Scientist: The target is a Sel1 repeat family protein from the Pseudomonas fluorescens group: MRVAEWLLDSPRLGDSRNAKHLAGRLLKQPAREGVVAAQSRLGQLMCRECGNARDRRIGQDLLRQAARAGDRRAQQELGLLED

The starting antibody Fv is: VH: EVKLHQSGAELVNPGASVKISCKAPGYNITSFWIEWVKQRPGHGLEWIGEISPYSGKTNYNEKFKDKATFTADTSSNTAYMQLSSLTSDDSAVYYCAKWPFDYWGQGTTVTVSS VL: DIELTQSPSSMYASLGERVTITCKASQDIDDELNWFQQKPGKSPKTLIYHADTLQDGVPSRFSGSGSGQDYSLIISSLEFEDMGIYYCLQLLDNPWTFGGGTKLELK

Computed backbone of the complex, before any changes:
């Protein structure tokens, strides 16, 4: 979790394709284990980065799971928060 | 709760161009691909193509690749579709939607005068 | 391109009736199929995604079923507000393609 967040949030690494791939791999197990923050970040990454339909759908479903569990970032990504 | 707002109706001459906007006041458009759809009476719904506002990558339906051009401006949270060389066949309602089509814009009617 | 064939193209049904609308794909689309409703003068509203998952806020009388090439939208007990045109959409492969629509009218 911490290494994945460091890779994505780093000003130098956050735009790197290799860093994004590594972060995606590191988030898979915590997301399967139900870590809401991992579901949120992996879902965001998959919806933004993946070109194929299956990965986009999995990413959307991860965001929906995290949002239902109260994750505010996932709720914001899905447009479920009111301004 | 409106997720996508489109620009208003357009009445245009043949051969002109039109640019339709799609604003996302409720979420950051970089989160998902933006889809563009054409609807004409008797012709159903046709997918025009999509843009990732995050990367700028586009995928066009081959039928529309010489007709439509997609752009996005992340600072204004707005996606755009430009239609060029308009003919009467381009008269339609145009929708934007976010992947996976769970939110749709209200539609923009384009009428090309004969 | 993946073709989607909807049946019927139009139908009449009575309030309280069970309604079934079908969508047949030209190839296996691995449940990557959405259903949406459009009322006259309105934008589309998604009902079902990934073949059988109900979109939040959609009444439970709507359900989806099917696999492979053959999918169905089911309205268990028709209500007046369910009049409109129903479309299927495949999201397996580009270009994304729509069914021809099914117009549902009150008998």
């Amino acid at each position: 979790m911490r290494v994945a967040e460091w890779l994505l949030d780093s000003p130098r690494l956050g735009d790197s394709r290799n860093a994004k791939h590594l972060a995606g791999r590191l988030l898979k197990q915590p997301a399967r284990e139900g870590v809401v923050a991992a579901q949120s970040r992996l879902g965001q990454l998959m919806c933004r980065e993946c070109g194929n339909a299956r990965d986009r759908r999995i990413g959307q479903d991860l965001l929906r799971q995290a949002a239902r569990a109260g994750d505010r970032r996932a709720q914001q990504e899905l447009g479920l928060l009111e301004d | 709760e409106v997720k996508l707002h489109q620009s208003g109706a357009e009445l245009v001459n043949p051969g002109a161009s039109v640019k339709i906007s799609c604003k996302a006041p409720g979420y950051n458009i970089t989160s998902f691909w933006i889809e563009w759809v054409k609807q004409r009476p008797g012709h159903g719904l046709e997918w025009i193509g999509e843009i990732s506002p995050y990367s700028g990558k586009t995928n066009y339906n081959e039928k529309f690749k010489d007709k439509a051009t997609f752009t996005a401006d992340t600072s204004s949270n707005t996606a755009y579709m430009q239609l060029s060389s308009l003919t009467s066949d381009d008269s339609a309602v145009y929708y934007c939607a976010k992947w996976p089509f769970d939110y749709w814009g209200q539609g923009t009617t384009v009428t090309v005068s004969s | 391109d993946i073709e989607l064939t909807q049946s019927p193209s139009s139908m009449y049904a009575s309030l309280g009736e069970r309604v079934t609308i079908t969508c047949k794909a030209s190839q296996d689309i691995d449940d990557e199929l959405n259903w949406f409703q459009q009322k006259p003068g309105k934008s589309p509203k998604t009902l079902i995604y990934h073949a059988d998952t109900l979109q939040d806020g959609v009444p439970s009388r709507f359900s989806g079923s099917g696999s492979g090439q053959d999918y169905s939208l089911i309205i268990s007990s028709l209500e007046f507000e369910d009049m409109g045109i129903y479309y299927c959409l495949q999201l397996l492969d580009n270009p994304w393609t729509f069914g021809g629509g099914t117009k549902l009218e009150l008998k």

Where does it sit?

Colleague: On a mostly helical, arginine-rich surface that includes R48, R56, R57 and R64. Binder residues carry HC or LC for heavy or light chain, the rest are the target's, and numbering runs sequentially along each chain. Every structure and binding effect here is a computational prediction, not a measurement.

Scientist: HC N59, in CDR-H2, grazes R56. How does HC N59D change affinity?

Colleague: It probably lowers it sharply. The design has no reliable pose, so contacts can't explain why. Possibly another acid is unwelcome where HC E35 and HC E50 already pair with R56.

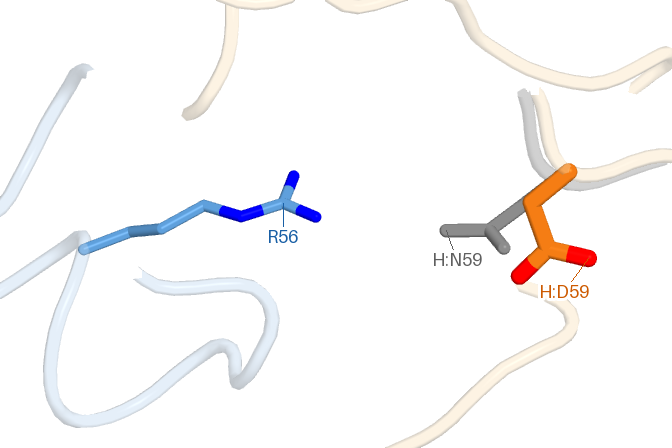
HC N59D near R56, overlaid on the earlier pose, with the old side chain gray, the new one orange and target residues blue. Each close-up shows one of several predicted models, with close polar atoms joined by dashes; only those that persist from model to model count as bonds in the text.

Scientist: LC D30, in CDR-L1, has no steady target contact. How does LC D30N compare with the working design?

Colleague: It probably matches it. The asparagine makes no lasting contact either, so the charge here seems to matter little. The edit isn't kept.

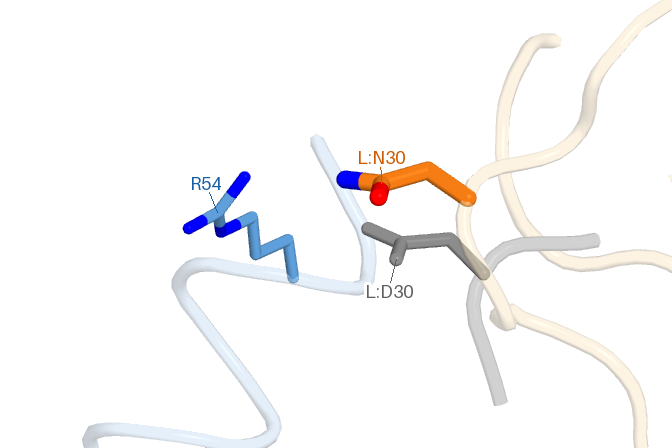
LC D30N with the target's R54.

Scientist: LC L92, in CDR-L3, only brushes A53. Does LC L92R make it bind better?

Colleague: No, predicted binding stays about the same. The arginine finds no steady partner, and the leucine presumably contributes little. The starting sequence remains the working design.

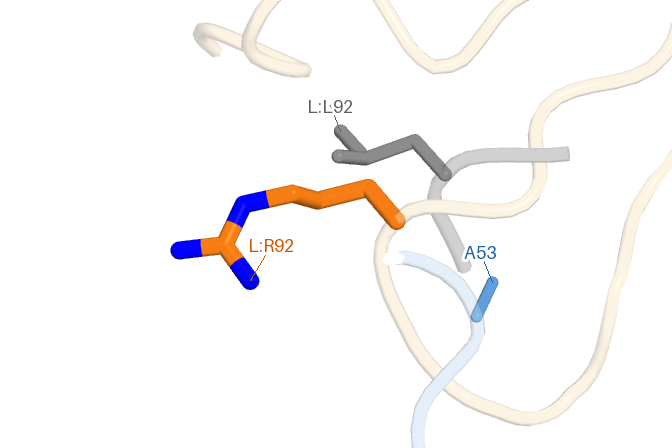
LC L92R with the target's A53.

Scientist: HC Y54, in CDR-H2, lies against R48 and E49 and hydrogen bonds to E49. Does HC Y54D impair binding?

Colleague: Yes, binding is predicted to suffer. No dependable pose emerges, but aspartate would plausibly lose the ring's packing and bring a negative charge toward E49.

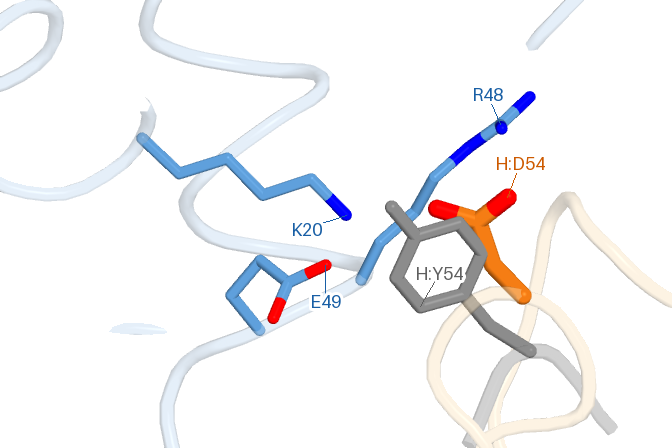
HC Y54D with the target's K20, R48 and E49.

Scientist: HC Y27, in CDR-H1, lightly touches E77 and G79. What does HC Y27T do to affinity?

Colleague: It probably lowers it. Threonine still skims G79, and HC E1 and HC W33 gain contacts, but HC F32 loses its packing against C47, Q60 and L63. The tyrosine may help hold the loop in shape.

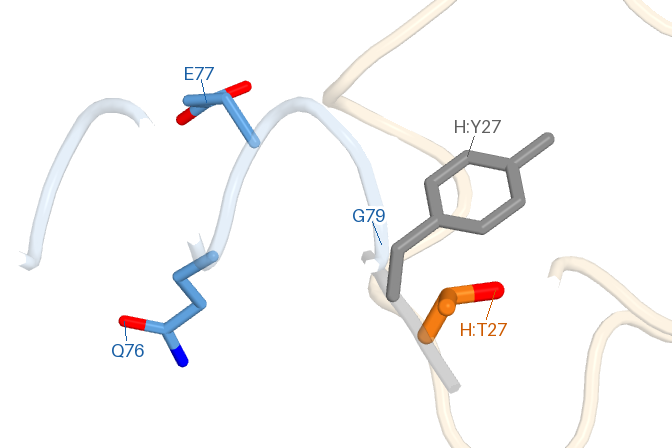
HC Y27T with the target's Q76, E77 and G79.

Scientist: HC T30, in CDR-H1, hydrogen bonds to R48, including through its backbone. How does HC T30W compare?

Colleague: It probably underperforms the working design. The pose is too uncertain to read. Tryptophan lacks the small hydroxyl and may be too bulky beside R48.

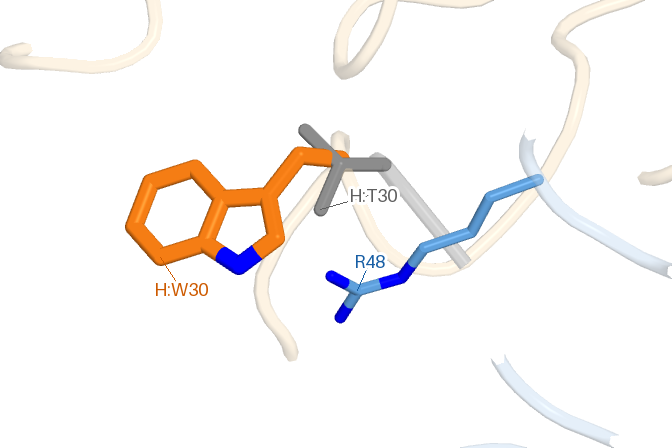
HC T30W with the target's R48.

Scientist: HC P100, in CDR-H3, rests against Q60. Does HC P100T improve binding?

Colleague: Yes, predicted binding goes up, and this becomes the working design. Threonine only grazes R57 and Q60, while HC E1 gains a backbone-to-backbone hydrogen bond with G79. The local contacts don't explain the gain; removing proline's constraint may let the loop settle better.

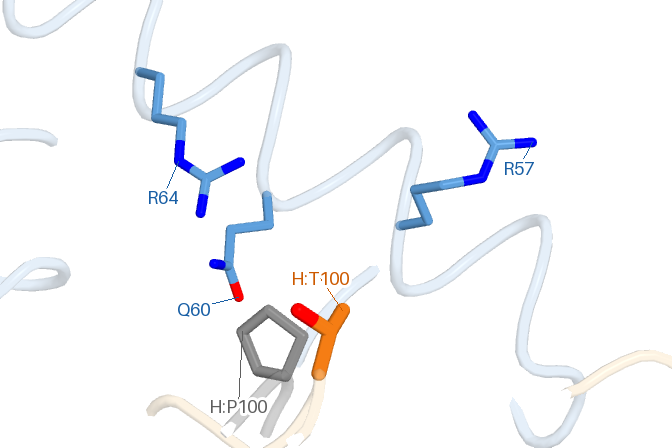
HC P100T with the target's R57, Q60 and R64.

Scientist: In this working design, HC W33 of CDR-H1 packs against R56 and hydrogen bonds to the C50 backbone. Does HC W33Y impair binding?

Colleague: Yes, the prediction is weaker binding. Tyrosine keeps the R56 packing but loses the bond to C50. Its hydroxyl apparently can't stand in for the indole NH.

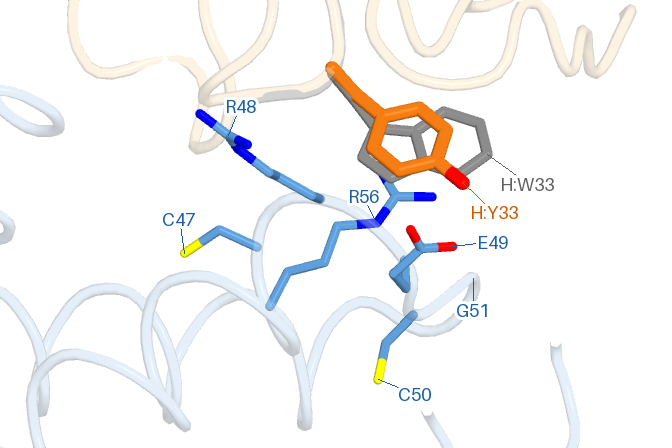
HC W33Y with the target's C47, R48, E49, C50, G51 and R56.

Scientist: Next door, HC F32 nestles against C47, Q60, L63 and L78. How does HC F32K change affinity?

Colleague: It probably lowers it a great deal. No trustworthy pose is found. That patch is largely nonpolar, so a charged lysine is likely a poor substitute for the ring.

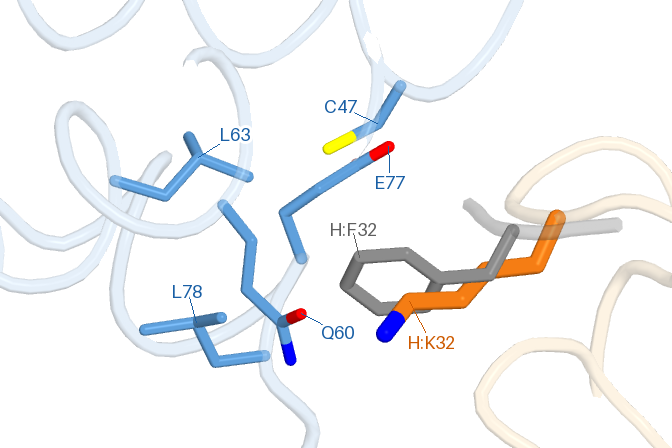
HC F32K with the target's C47, Q60, L63, E77 and L78.

Scientist: HC W99, in CDR-H3, leans on A53 and R56. How does HC W99R measure up?

Colleague: It probably falls far below the working design. The arginine lies against R56, positive beside positive, and the pose shifts. LC D30 gains a salt bridge with R57, but HC F32 leaves C47 and Q60, and HC E1 loses G79. Charge repulsion is the likely cause.

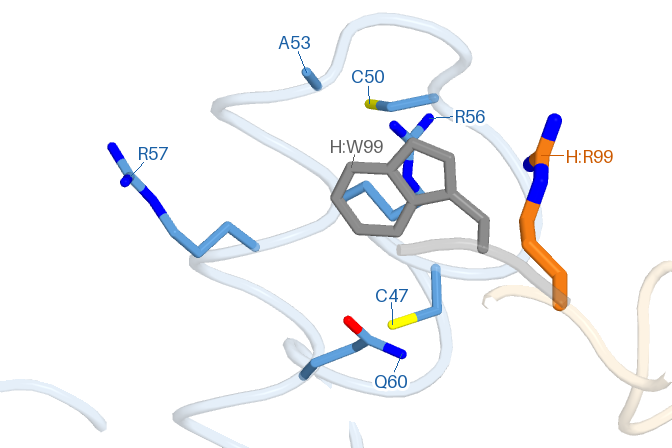
HC W99R with the target's C47, C50, A53, R56, R57 and Q60.

Scientist: HC S52, in CDR-H2, just reaches R48. Does HC S52T make it bind better?

Colleague: No, it's predicted to bind far worse. Threonine hydrogen bonds to the R48 backbone, but HC E1 loses its bond to G79, HC Y54 its bond to K20, and HC D102 its salt bridge with R64. The extra methyl may nudge the whole interface out of line.

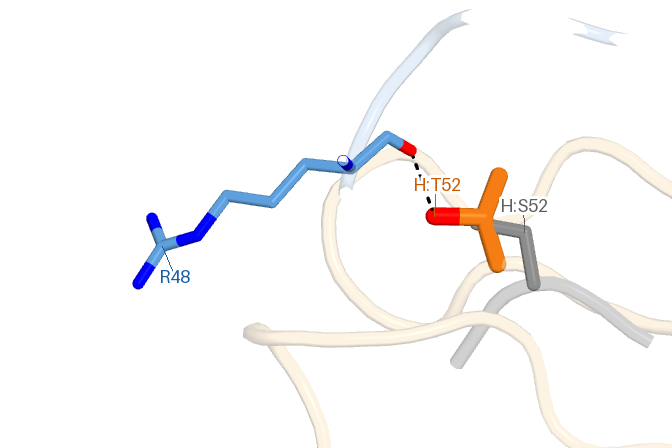
HC S52T with the target's R48.

Scientist: Back to HC Y27, with its light touch on E77 and G79. Does HC Y27W impair binding?

Colleague: Yes, severely, by the prediction. Tryptophan packs against G79, while HC E1 loses its backbone bond there. Since the smaller threonine also does worse, tyrosine's particular shape seems to suit this spot.

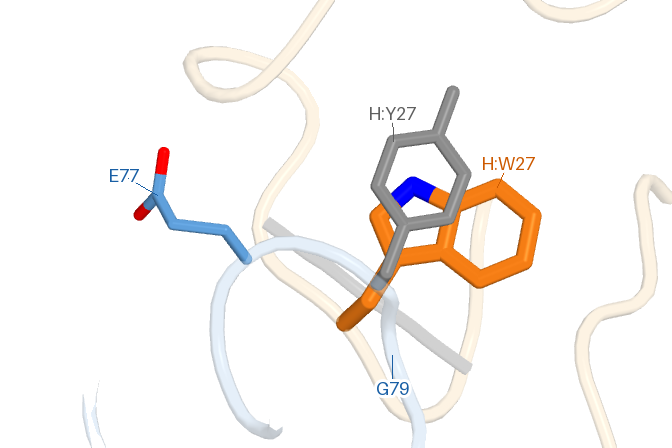
HC Y27W with the target's E77 and G79.

Scientist: With HC P100T in place, HC Y54 packs against R48 and E49 and hydrogen bonds to K20. How does HC Y54D change affinity here?

Colleague: It probably lowers it sharply. Aspartate touches R48 and forms salt bridges with both K20 and R48, and HC S52 gains a bond to the R48 backbone. But the acid sits close to E49. That repulsion and the missing ring likely outweigh the new pairings.

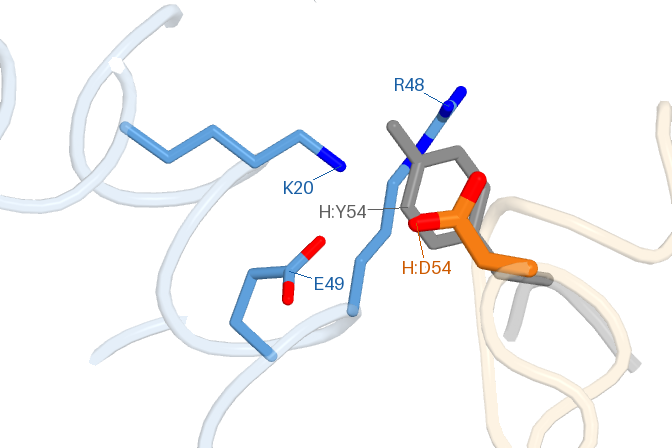
HC Y54D with the target's K20, R48 and E49.

Scientist: HC S31, in CDR-H1, touches E77 and hydrogen bonds to it. How does HC S31I compare with the working design?

Colleague: It probably underperforms by a wide margin. Isoleucine still touches E77 but can't bond to it, and HC W33 loses its bond to C50. The carboxylate presumably needs a polar partner.

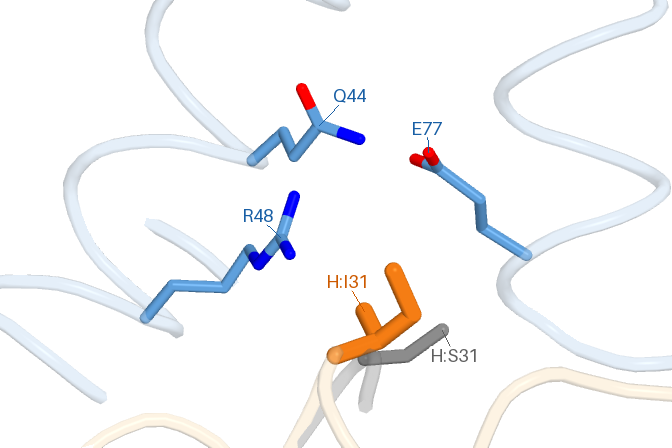
HC S31I with the target's Q44, R48 and E77.

Scientist: HC T30 still hydrogen bonds to R48. Does HC T30W help binding alongside HC P100T?

Colleague: No, predicted binding is far worse. Again there's no credible pose to inspect, though the result fits a need for something small and polar beside R48.

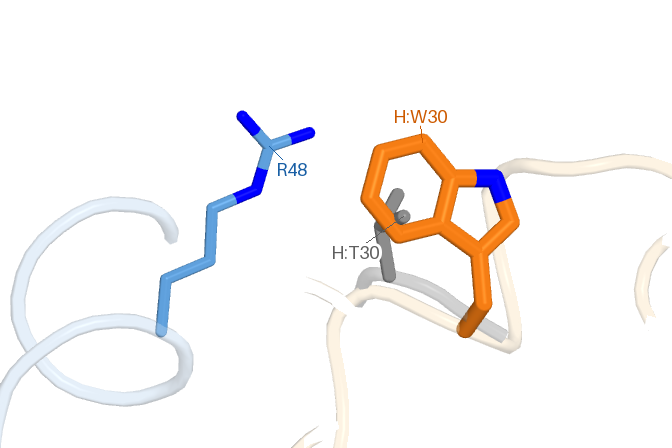
HC T30W with the target's R48.

Scientist: LC Y49, a framework residue, hydrogen bonds to D61 and R64 and packs against R64. Does LC Y49D impair binding?

Colleague: Yes, the expected loss is large. Aspartate forms a salt bridge with R57 instead. HC S31 and HC S52 gain bonds to the target backbone, but HC F32 slips off Q60 and L63, and HC Y54 loses K20. The short acid probably can't replace tyrosine's link to D61 and R64.

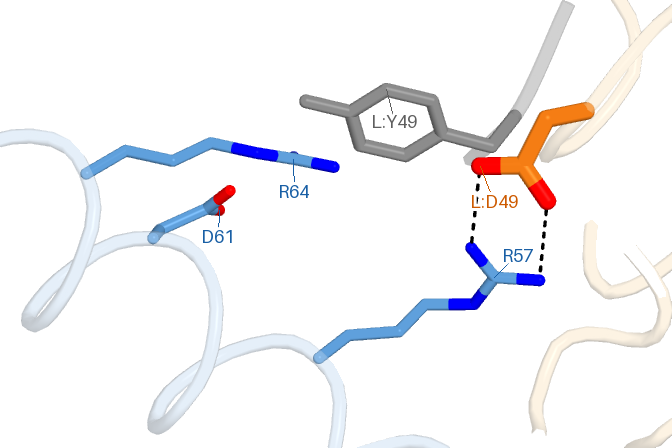
LC Y49D with the target's R57, D61 and R64.

Scientist: And how does LC Y49W, replacing that same tyrosine at D61 and R64, change affinity?

Colleague: It probably lowers it, though less than aspartate does. Tryptophan packs against R57, D61 and R64 without hydrogen bonding to them. That suggests a ring helps, but the hydroxyl matters too.

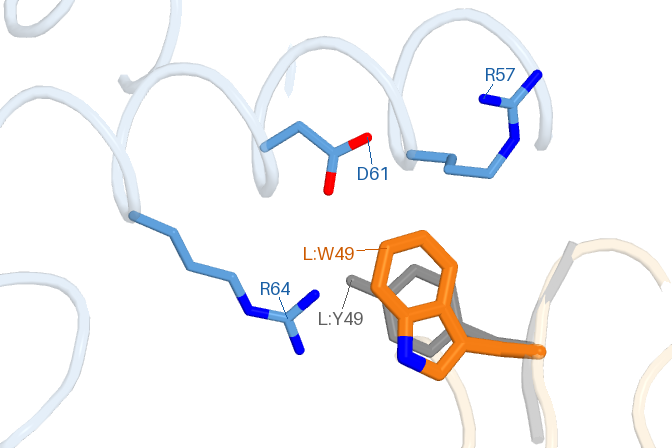
LC Y49W with the target's R57, D61 and R64.

Scientist: HC W99 still rests on A53 and R56. How does HC W99N compare with the working design?

Colleague: It probably outperforms it, and the edit is kept. Asparagine hydrogen bonds to Q60 and the R56 backbone. HC W33 now packs against G51, HC T100 against A53 and HC D102 against Q60, although HC E1 loses its bond to G79. A compact, neutral amide seems to let the neighbours close in while avoiding arginine's repulsion.

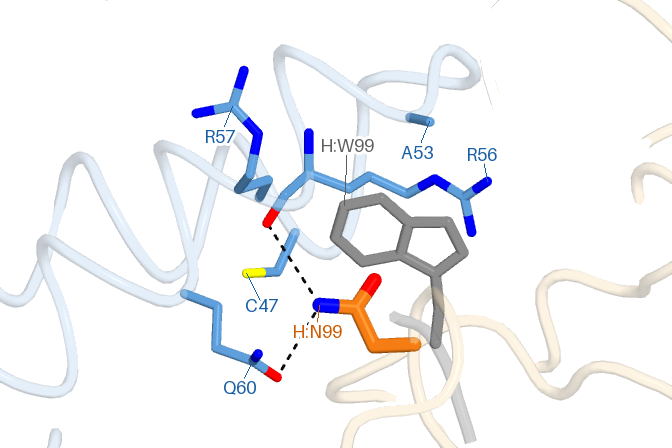
HC W99N with the target's C47, A53, R56, R57 and Q60.

Scientist: Which design is best overall?

Colleague: The one carrying HC P100T and HC W99N. It is predicted to bind far better than the start, with moderate confidence in the modelled interface.

Its sequence is: VH: EVKLHQSGAELVNPGASVKISCKAPGYNITSFWIEWVKQRPGHGLEWIGEISPYSGKTNYNEKFKDKATFTADTSSNTAYMQLSSLTSDDSAVYYCAKNTFDYWGQGTTVTVSS VL: DIELTQSPSSMYASLGERVTITCKASQDIDDELNWFQQKPGKSPKTLIYHADTLQDGVPSRFSGSGSGQDYSLIISSLEFEDMGIYYCLQLLDNPWTFGGGTKLELK

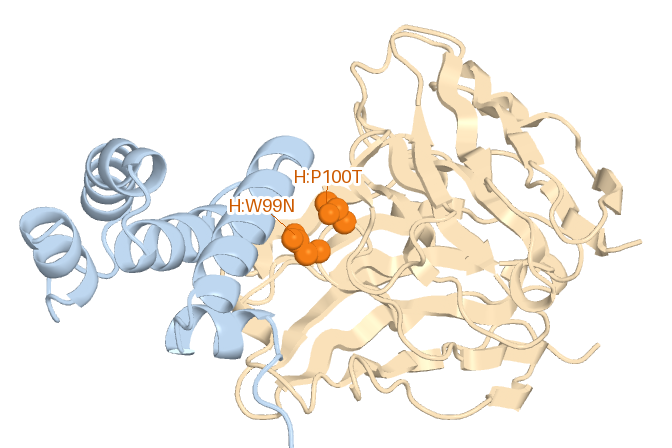
The final complex, with the target pale blue, the binder pale orange and side chains that differ from the start as orange spheres.

Scientist: So what does this target want from a binder?

Colleague: The predictions favor a set of specific aromatics: HC F32 on the nonpolar patch of C47, L63 and L78, HC W33 on R56 and bonded to the C50 backbone, HC Y54 at K20, R48 and E49, and LC Y49 bonded to D61 and R64. They also favor tyrosine at HC 27, small polar residues at HC 30 and HC 31, and serine at HC 52. In CDR-H3, they prefer neutral polar residues, asparagine at HC 99 and threonine at HC 100.

Acids meet the arginines in the final model: HC E35 and HC E50 at R56, LC E32 at R57, and HC D102 at R64, though no edit tests them. LC 30 and LC 92 appear tolerant of the edits tried.

The predictions argue against positive charge beside R56, lysine in the nonpolar patch, and extra bulk at HC 30, HC 31 or HC 52. Nor do they favor adding acids just because the surface is rich in arginine: aspartate fares poorly at HC 54, HC 59 and LC 49, even where it forms new salt bridges.